# Fitting a minibinder to a PqqD family protein

This site asks a binder to solve several chemical problems at once: pair with an exposed strand edge, cover aromatic and aliphatic side chains, and accommodate the polar and charged groups around them. The target is an HPr-rel-A system PqqD family protein from Micromonosporaceae, and the binder is a 64-residue minibinder.

Target sequence: MTWKLRDRVSWTPTEYGGVLLDATSGQYWTLNPSAAAVLASLLADGDPGHAAARLTEQFDGDPTVMAADVSGLIADLEAAGLVVAR

Starting binder: SPPYPAGGKNMQPVAPTGEYDESQVDELVEIFEDIFKMMGVTDPKKIERDKKLFKKNVLEALKR

The binder's N-terminal loop lies against the target's helices, its single strand pairs with the target's sheet, and its two helices cover the face of that sheet. All structures and binding changes here are computed, not measured. Each mutant is compared with the baseline, the best design up to that point.

## 1. D50Y

D50Y is predicted to improve binding greatly. In the binder's second helix, Asp50 rests against target Thr14. Tyr50 keeps that contact and adds a hydrogen bond to the backbone of target Glu15. The longer, neutral side chain plausibly helps both by reaching that backbone and by removing a negative charge near a glutamate, although contacts also shift elsewhere. This mutant becomes the baseline.

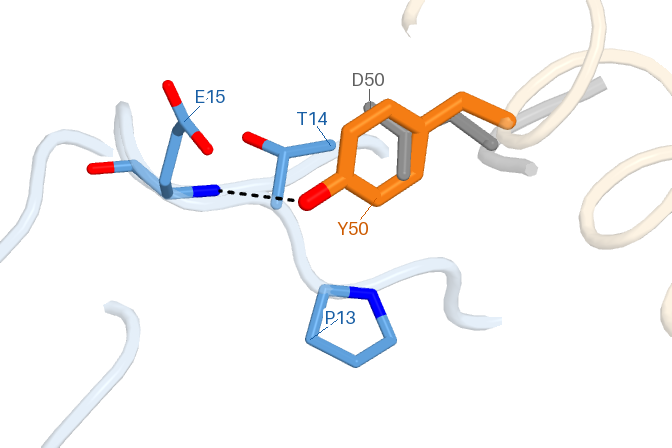
D50Y, with the old side chain in gray, the new one in orange, and target Pro13, Thr14 and Glu15 in blue. Only one of the repeated predictions is pictured each time, with dashes for its possible hydrogen bonds; only those that persist from model to model count as bonds in the text.

## 2. I35M/V41M/K46D/R64A

I35M/V41M/K46D/R64A is predicted to be severely damaging. In the baseline, binder Ile35, Val41 and Arg64 touch target Tyr28, Tyr16 and Asp7, respectively, while binder Lys46 forms a salt bridge with target Glu15. The mutant cannot be placed reliably, so its contacts are unknown. An aspartate could repel target Glu15, but any of the four replacements may contribute.

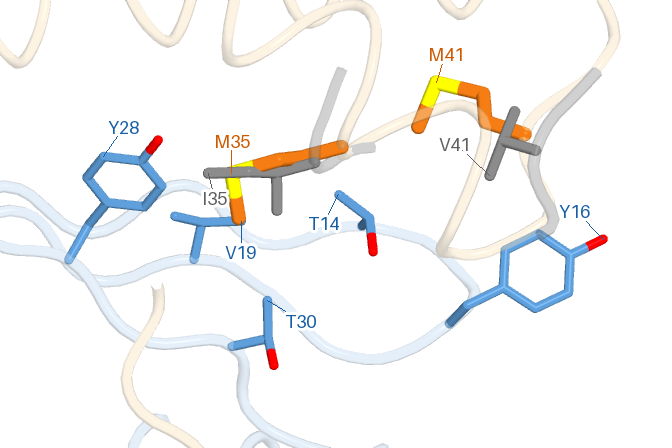
I35M and V41M, with target Thr14, Tyr16, Val19, Tyr28 and Thr30.

## 3. P16Q

P16Q is predicted to impair binding. Pro16, at the end of the binder's strand, has no consistent partner, and Gln16 only grazes target Ser25, Gly26 and Gln27. The next loop rearranges: binder Glu19 gains a salt bridge with target Arg8, while binder Tyr20 loses its hydrogen bond to target Ala23 and its packing against target Ser25. That exchange may be unfavorable in this background, and the baseline stands.

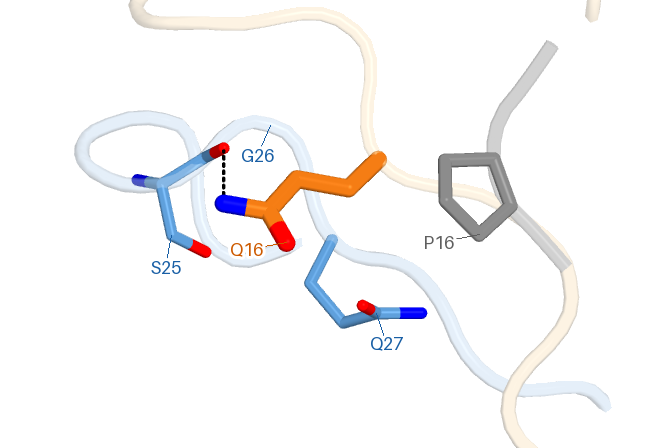
P16Q near target Ser25, Gly26 and Gln27, with the old binder laid onto the new pose.

## 4. L53K

L53K is predicted to diminish binding sharply. Both side chains lie against target Thr12 from the binder's second helix, so the local contacts do not explain the result. One possibility is the cost of stripping water from a charged group. Binder Glu22 also loses a salt bridge with target Arg8. Leucine stays.

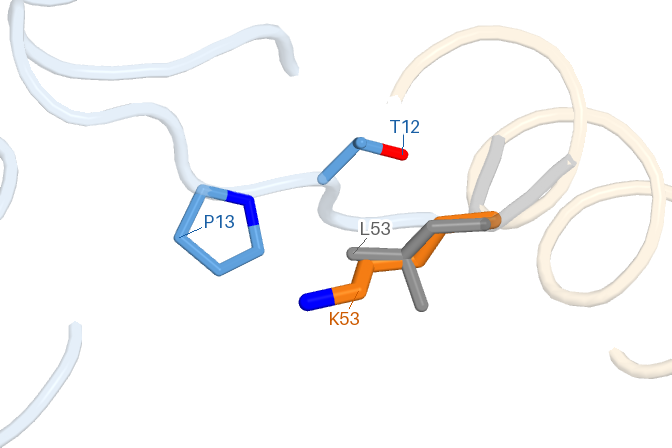
L53K beside target Thr12 and Pro13.

## 5. Y4H/A6Q/K9G/F36Y

Together, Y4H/A6Q/K9G/F36Y are predicted to impair binding severely. Binder Tyr4 nestles among target Ser34, Leu55, Phe59, Val65 and Met66, with hydrogen bonds to target Asp60 and Asp69. His4 retains only glancing contacts, the pose shifts, and the binder's first two residues let go of target Phe59.

Binder positions 6 and 9 make little contact before or after, and position 36 still meets target Thr14. Losing Tyr4 is therefore the likeliest cause, though it is not tested alone.

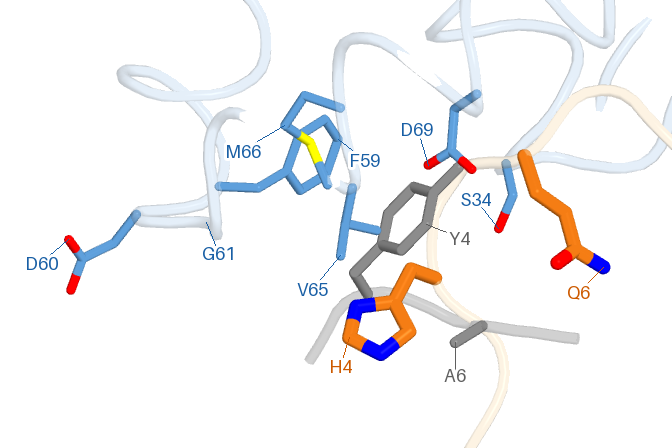
Y4H and A6Q, with target residues including Ser34, Phe59, Met66 and Asp69.

## 6. N10L/K46F/F54W/L62D

The mutant N10L/K46F/F54W/L62D is predicted to be highly damaging. No trustworthy complex emerges, leaving only the old contacts as a guide. Binder Asn10 hydrogen-bonds to target Asn32, and binder Lys46 pairs with target Glu15. Binder Phe54 covers target Thr12, Leu21 and Tyr28, and binder Leu62 meets target Ala23. Lost polar partners, a bulkier ring and a charge at a nonpolar contact could each be costly. None is kept.

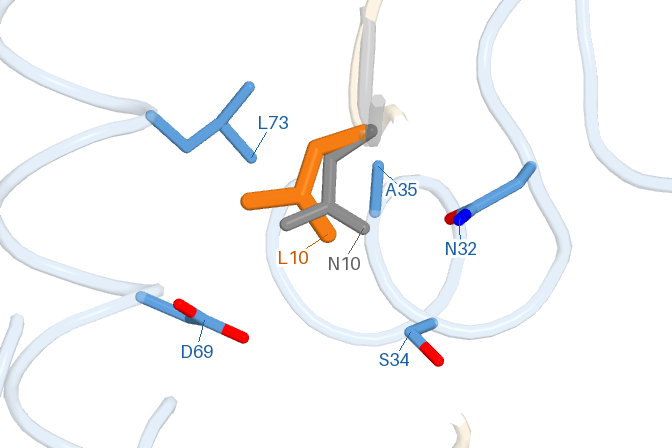
N10L, with target Asn32, Ser34, Ala35, Asp69 and Leu73.

## 7. L28Q

L28Q is predicted to boost binding. Leu28, in the binder's first helix, hydrogen-bonds to target Tyr28 only through its backbone. Gln28 preserves that bond and adds one from its side chain. An amide is a natural partner for a tyrosine hydroxyl, which probably explains the gain. The replacement joins D50Y in the baseline.

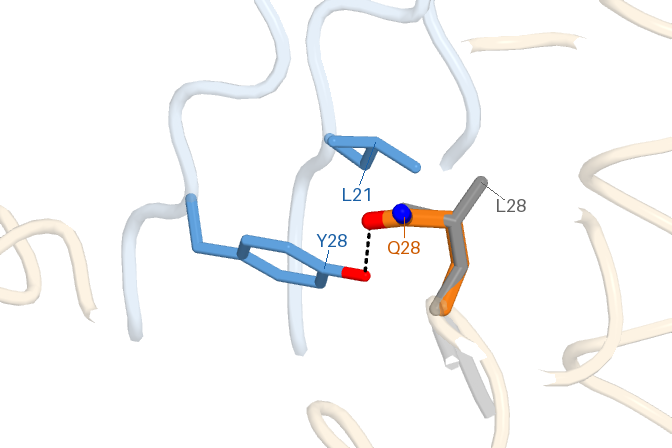
L28Q beside target Leu21 and Tyr28.

## 8. P16Q/Y20V/F36I/R64Q

P16Q/Y20V/F36I/R64Q is predicted to be advantageous. Where binder Pro16 only brushes target Gln27, Gln16 packs against it and hydrogen-bonds to the backbone of target Ser25. Binder Tyr20 spreads from target Ala23 to Gly26, whereas the smaller Val20 stays on Ala23 and uses its backbone to bond with target Arg8 and Ala23.

Binder Ile36 makes lighter contact than Phe36 does with the region around target Thr14. Binder Gln64 remains against target Asp7 and adds a bond to the backbone of target Arg8. Binder Ala15 also gains backbone hydrogen bonds to target Gln27 and Tyr28.

Fuller strand pairing may underlie the gain, but no single replacement can take the credit. All four enter the baseline, including P16Q, which is unfavorable alone in the earlier background.

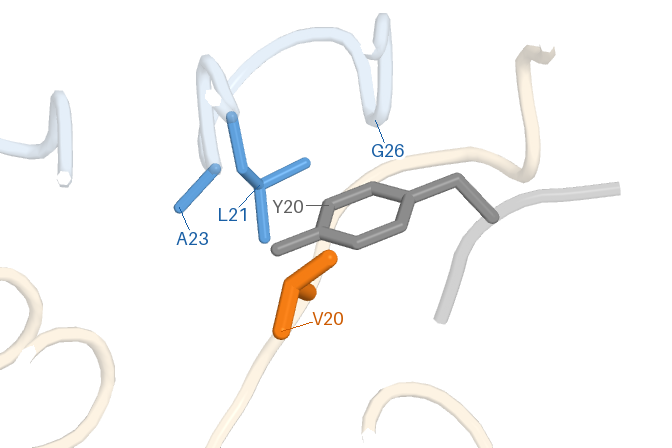
Y20V near target Leu21, Ala23 and Gly26, with the old binder laid onto the new pose.

## 9. K9E

K9E is predicted to be tolerated, with no clear change. In the binder's N-terminal loop, Lys9 lies along the target's helices and forms a salt bridge with target Asp76. Glu9 makes only a backbone hydrogen bond to target Asn32. The contacts do not explain why this costs so little, though exposed salt bridges often contribute little. The baseline keeps lysine.

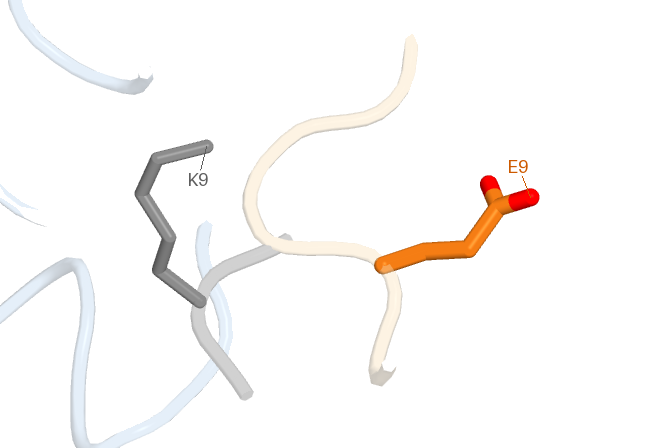
K9E, with the old binder laid onto the new pose and no target residue close enough to draw.

## 10. E19N

E19N is predicted to leave binding about the same. Binder Glu19, in the loop after the strand, forms a salt bridge with target Arg8 and touches target Thr24. Asn19 hydrogen-bonds to both, reaching the threonine backbone to backbone. One polar arrangement seems to substitute for another, and the replacement is not carried forward.

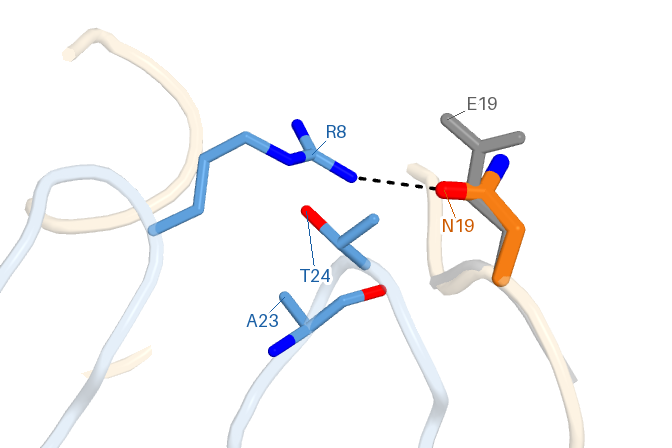
E19N with target Arg8, Ala23 and Thr24.

## 11. G18T

G18T is predicted to be neutral. Either residue in this binder loop only skims target Ser25 and Gly26, although neighboring binder Thr17 gains a hydrogen bond to the backbone of that glycine. There appears to be room for a side chain but little for it to grip. The baseline is unchanged.

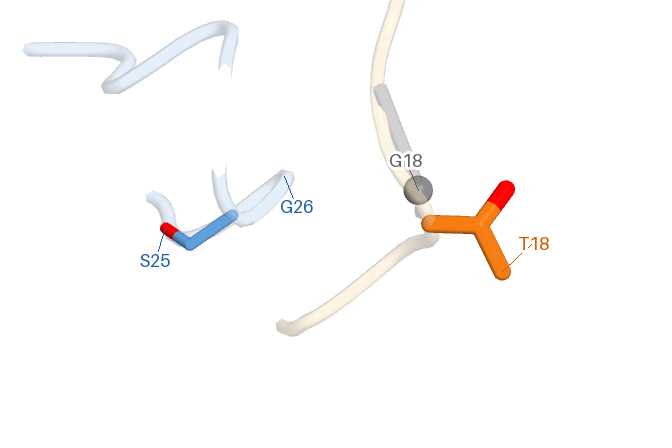
G18T beside target Ser25 and Gly26.

## 12. P13L

With P13L, predicted binding hardly moves. Pro13 in the binder's strand sits against target Trp29, and Leu13 does the same while also reaching target Gln27. Binder Val14 and Ala15 each give up a contact, which may offset the extra packing. Proline remains.

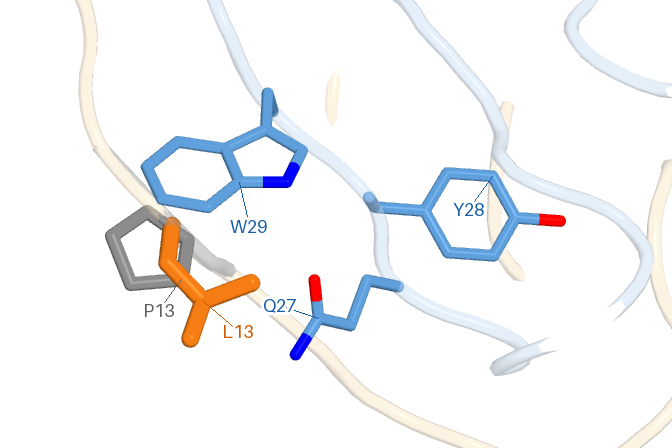
P13L with target Gln27, Tyr28 and Trp29.

## 13. K9Q/A15W/V20T/K46I

K9Q/A15W/V20T/K46I is predicted to diminish binding. On the binder, Trp15 keeps alanine's contacts, Thr20 loses the backbone bond to target Arg8, and Gln9 loses the salt bridge to target Asp76. Binder Ile46 abandons target Glu15, which also loses a hydrogen bond from binder Tyr50. Since K9E gives up the same salt bridge harmlessly, the disruption at target Glu15 is a stronger suspect, though unproven. The baseline holds.

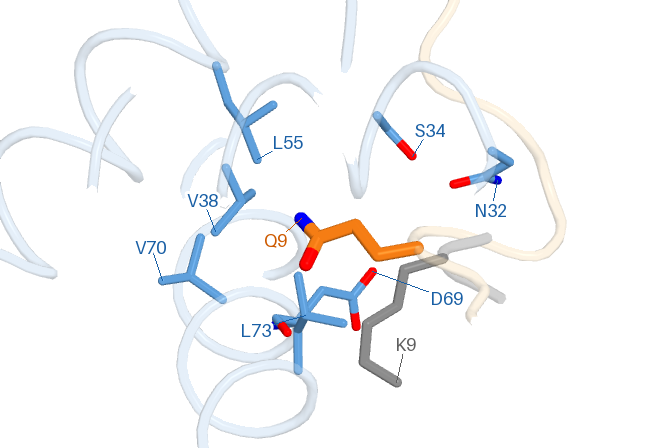
K9Q, with target residues including Ser34, Val38, Asp69 and Leu73.

## 14. P3L

P3L is predicted to be tolerated without benefit. Binder Pro3 is at the fringe of target Phe59 and Asp60, whereas Leu3 settles among target Ser34, Ala35, Val38, Leu55, Asp69 and Val70. Meanwhile, binder Ser1 and Tyr4 leave target Phe59, and binder Pro2 loses its bond to target Asp60. The loop apparently trades one arrangement for a comparable one, and the replacement is set aside.

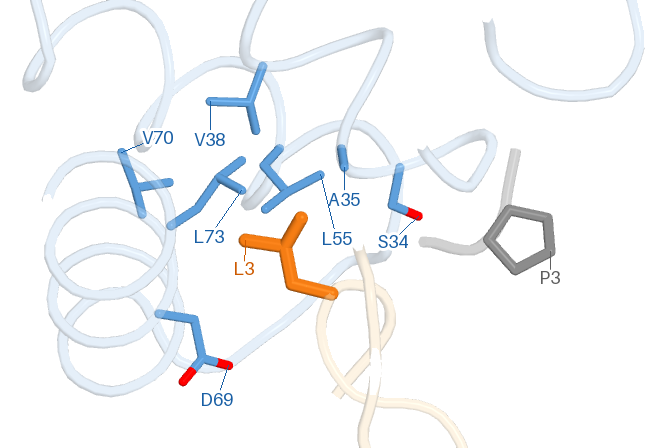
P3L among target residues including Val38, Leu55 and Val70, with the old binder laid onto the new pose.

## 15. Q12I

Q12I is predicted to make little difference to binding. Both binder residues pair with target Thr30 backbone to backbone. That bond needs no particular side chain, and isoleucine suits a strand, which probably accounts for the tolerance. The baseline retains glutamine.

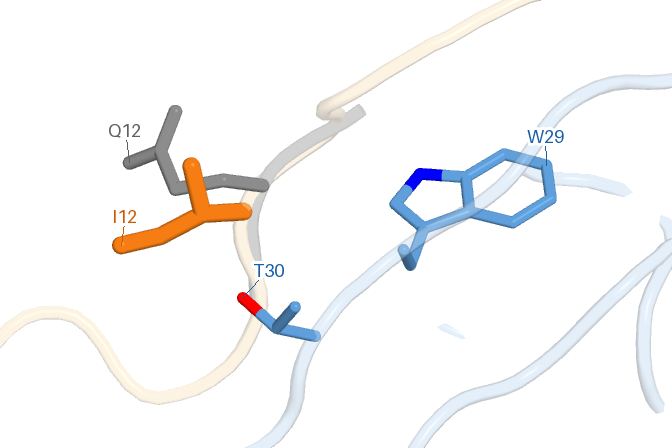
Q12I beside target Trp29 and Thr30.

## 16. F54Y

F54Y is predicted to be neutral for binding. In the binder's second helix, Tyr54 preserves the packing against target Thr12 and Tyr28 and hydrogen-bonds to the latter. It loses target Leu21, which binder Val58 now touches instead. These changes seem to balance, and phenylalanine stays.

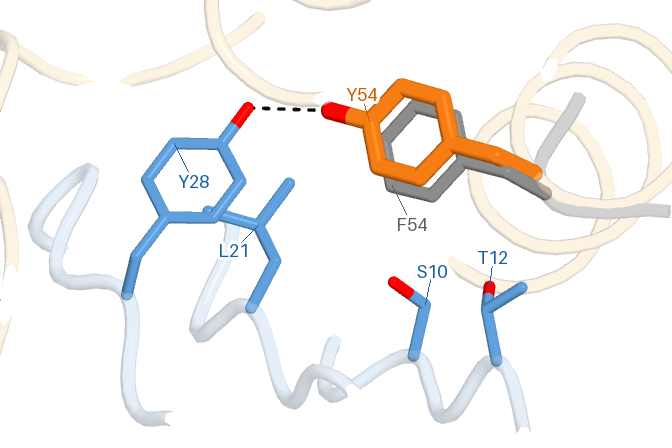
F54Y with target Ser10, Thr12, Leu21 and Tyr28.

## 17. P2L/F32Y/F54H/Q64E

P2L/F32Y/F54H/Q64E is predicted to impair binding. Binder Leu2 keeps proline's contacts and adds a backbone bond to target Gln58, while binder Tyr32 still covers target Thr12 and Val19. Binder His54 gains hydrogen bonds to target Thr12 and Tyr28 but sets a more polar ring against target Leu21. Binder Glu64 brings a negative charge close to target Asp7. Repulsion and poorer nonpolar burial are both plausible causes, and this mutant cannot separate them.

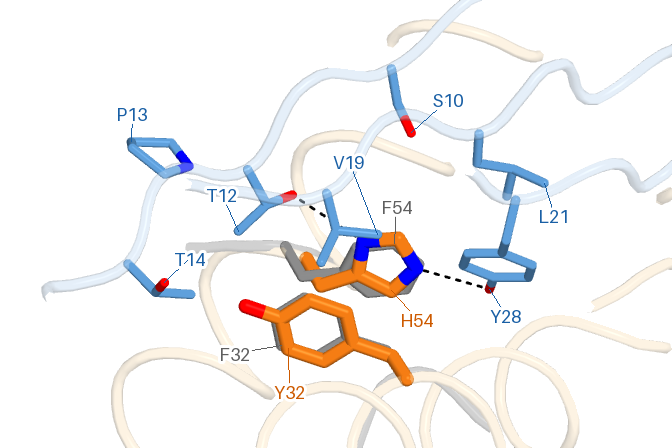
F54H and F32Y, with target residues including Thr12, Val19, Leu21 and Tyr28.

## The best design and what the target favors

Mutant 8 ranks highest, carrying P16Q/Y20V/L28Q/F36I/D50Y/R64Q relative to the start. It is predicted to bind far better than the starting design, and its interface is modelled with confidence.

Final binder: SPPYPAGGKNMQPVAQTGEVDESQVDEQVEIFEDIIKMMGVTDPKKIERYKKLFKKNVLEALKQ

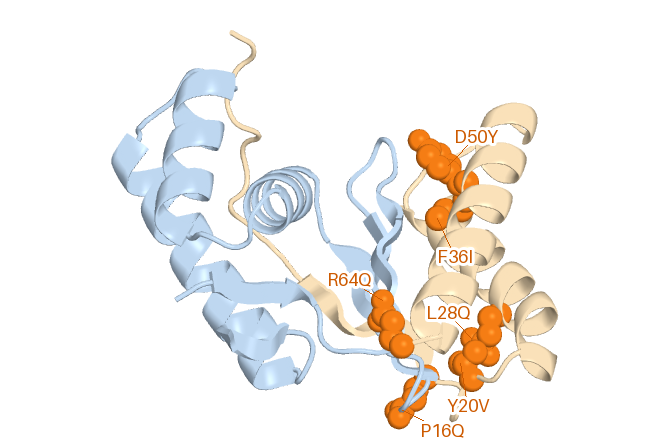
The whole final complex, with the target in pale blue, the binder in pale orange, and side chains that differ from the start as orange spheres.

The predictions favor a binder whose backbone, from Asn10 to Thr17, pairs with the target's edge between Gly26 and Asn32. Nonpolar side chains accompany that pairing, with binder Met11, Pro13 and Val14 around target Trp29. In the N-terminal loop, binder Tyr4 offers a ring to target Phe59 and Met66 and a hydrogen bond to target Asp69.

On the binder's helices, single replacements give the clearest preferences: tyrosine over aspartate at 50, facing target Thr14 and Glu15; glutamine over leucine at 28, bonding to target Tyr28; and leucine over lysine at 53, against target Thr12. Either phenylalanine or tyrosine serves at 54. Lysine at binder position 46 also appears favored opposite target Glu15, although that evidence comes only from combined replacements. Binder positions 3, 9, 12, 13, 18 and 19 each accept the single replacement tried, without predicted gain.

The predictions argue against lysine at binder position 53 and, less directly, against giving up binder Tyr4 or placing acidic side chains near target Glu15 and Asp7. They do not reward added contacts as such, especially when neighboring residues lose theirs in exchange.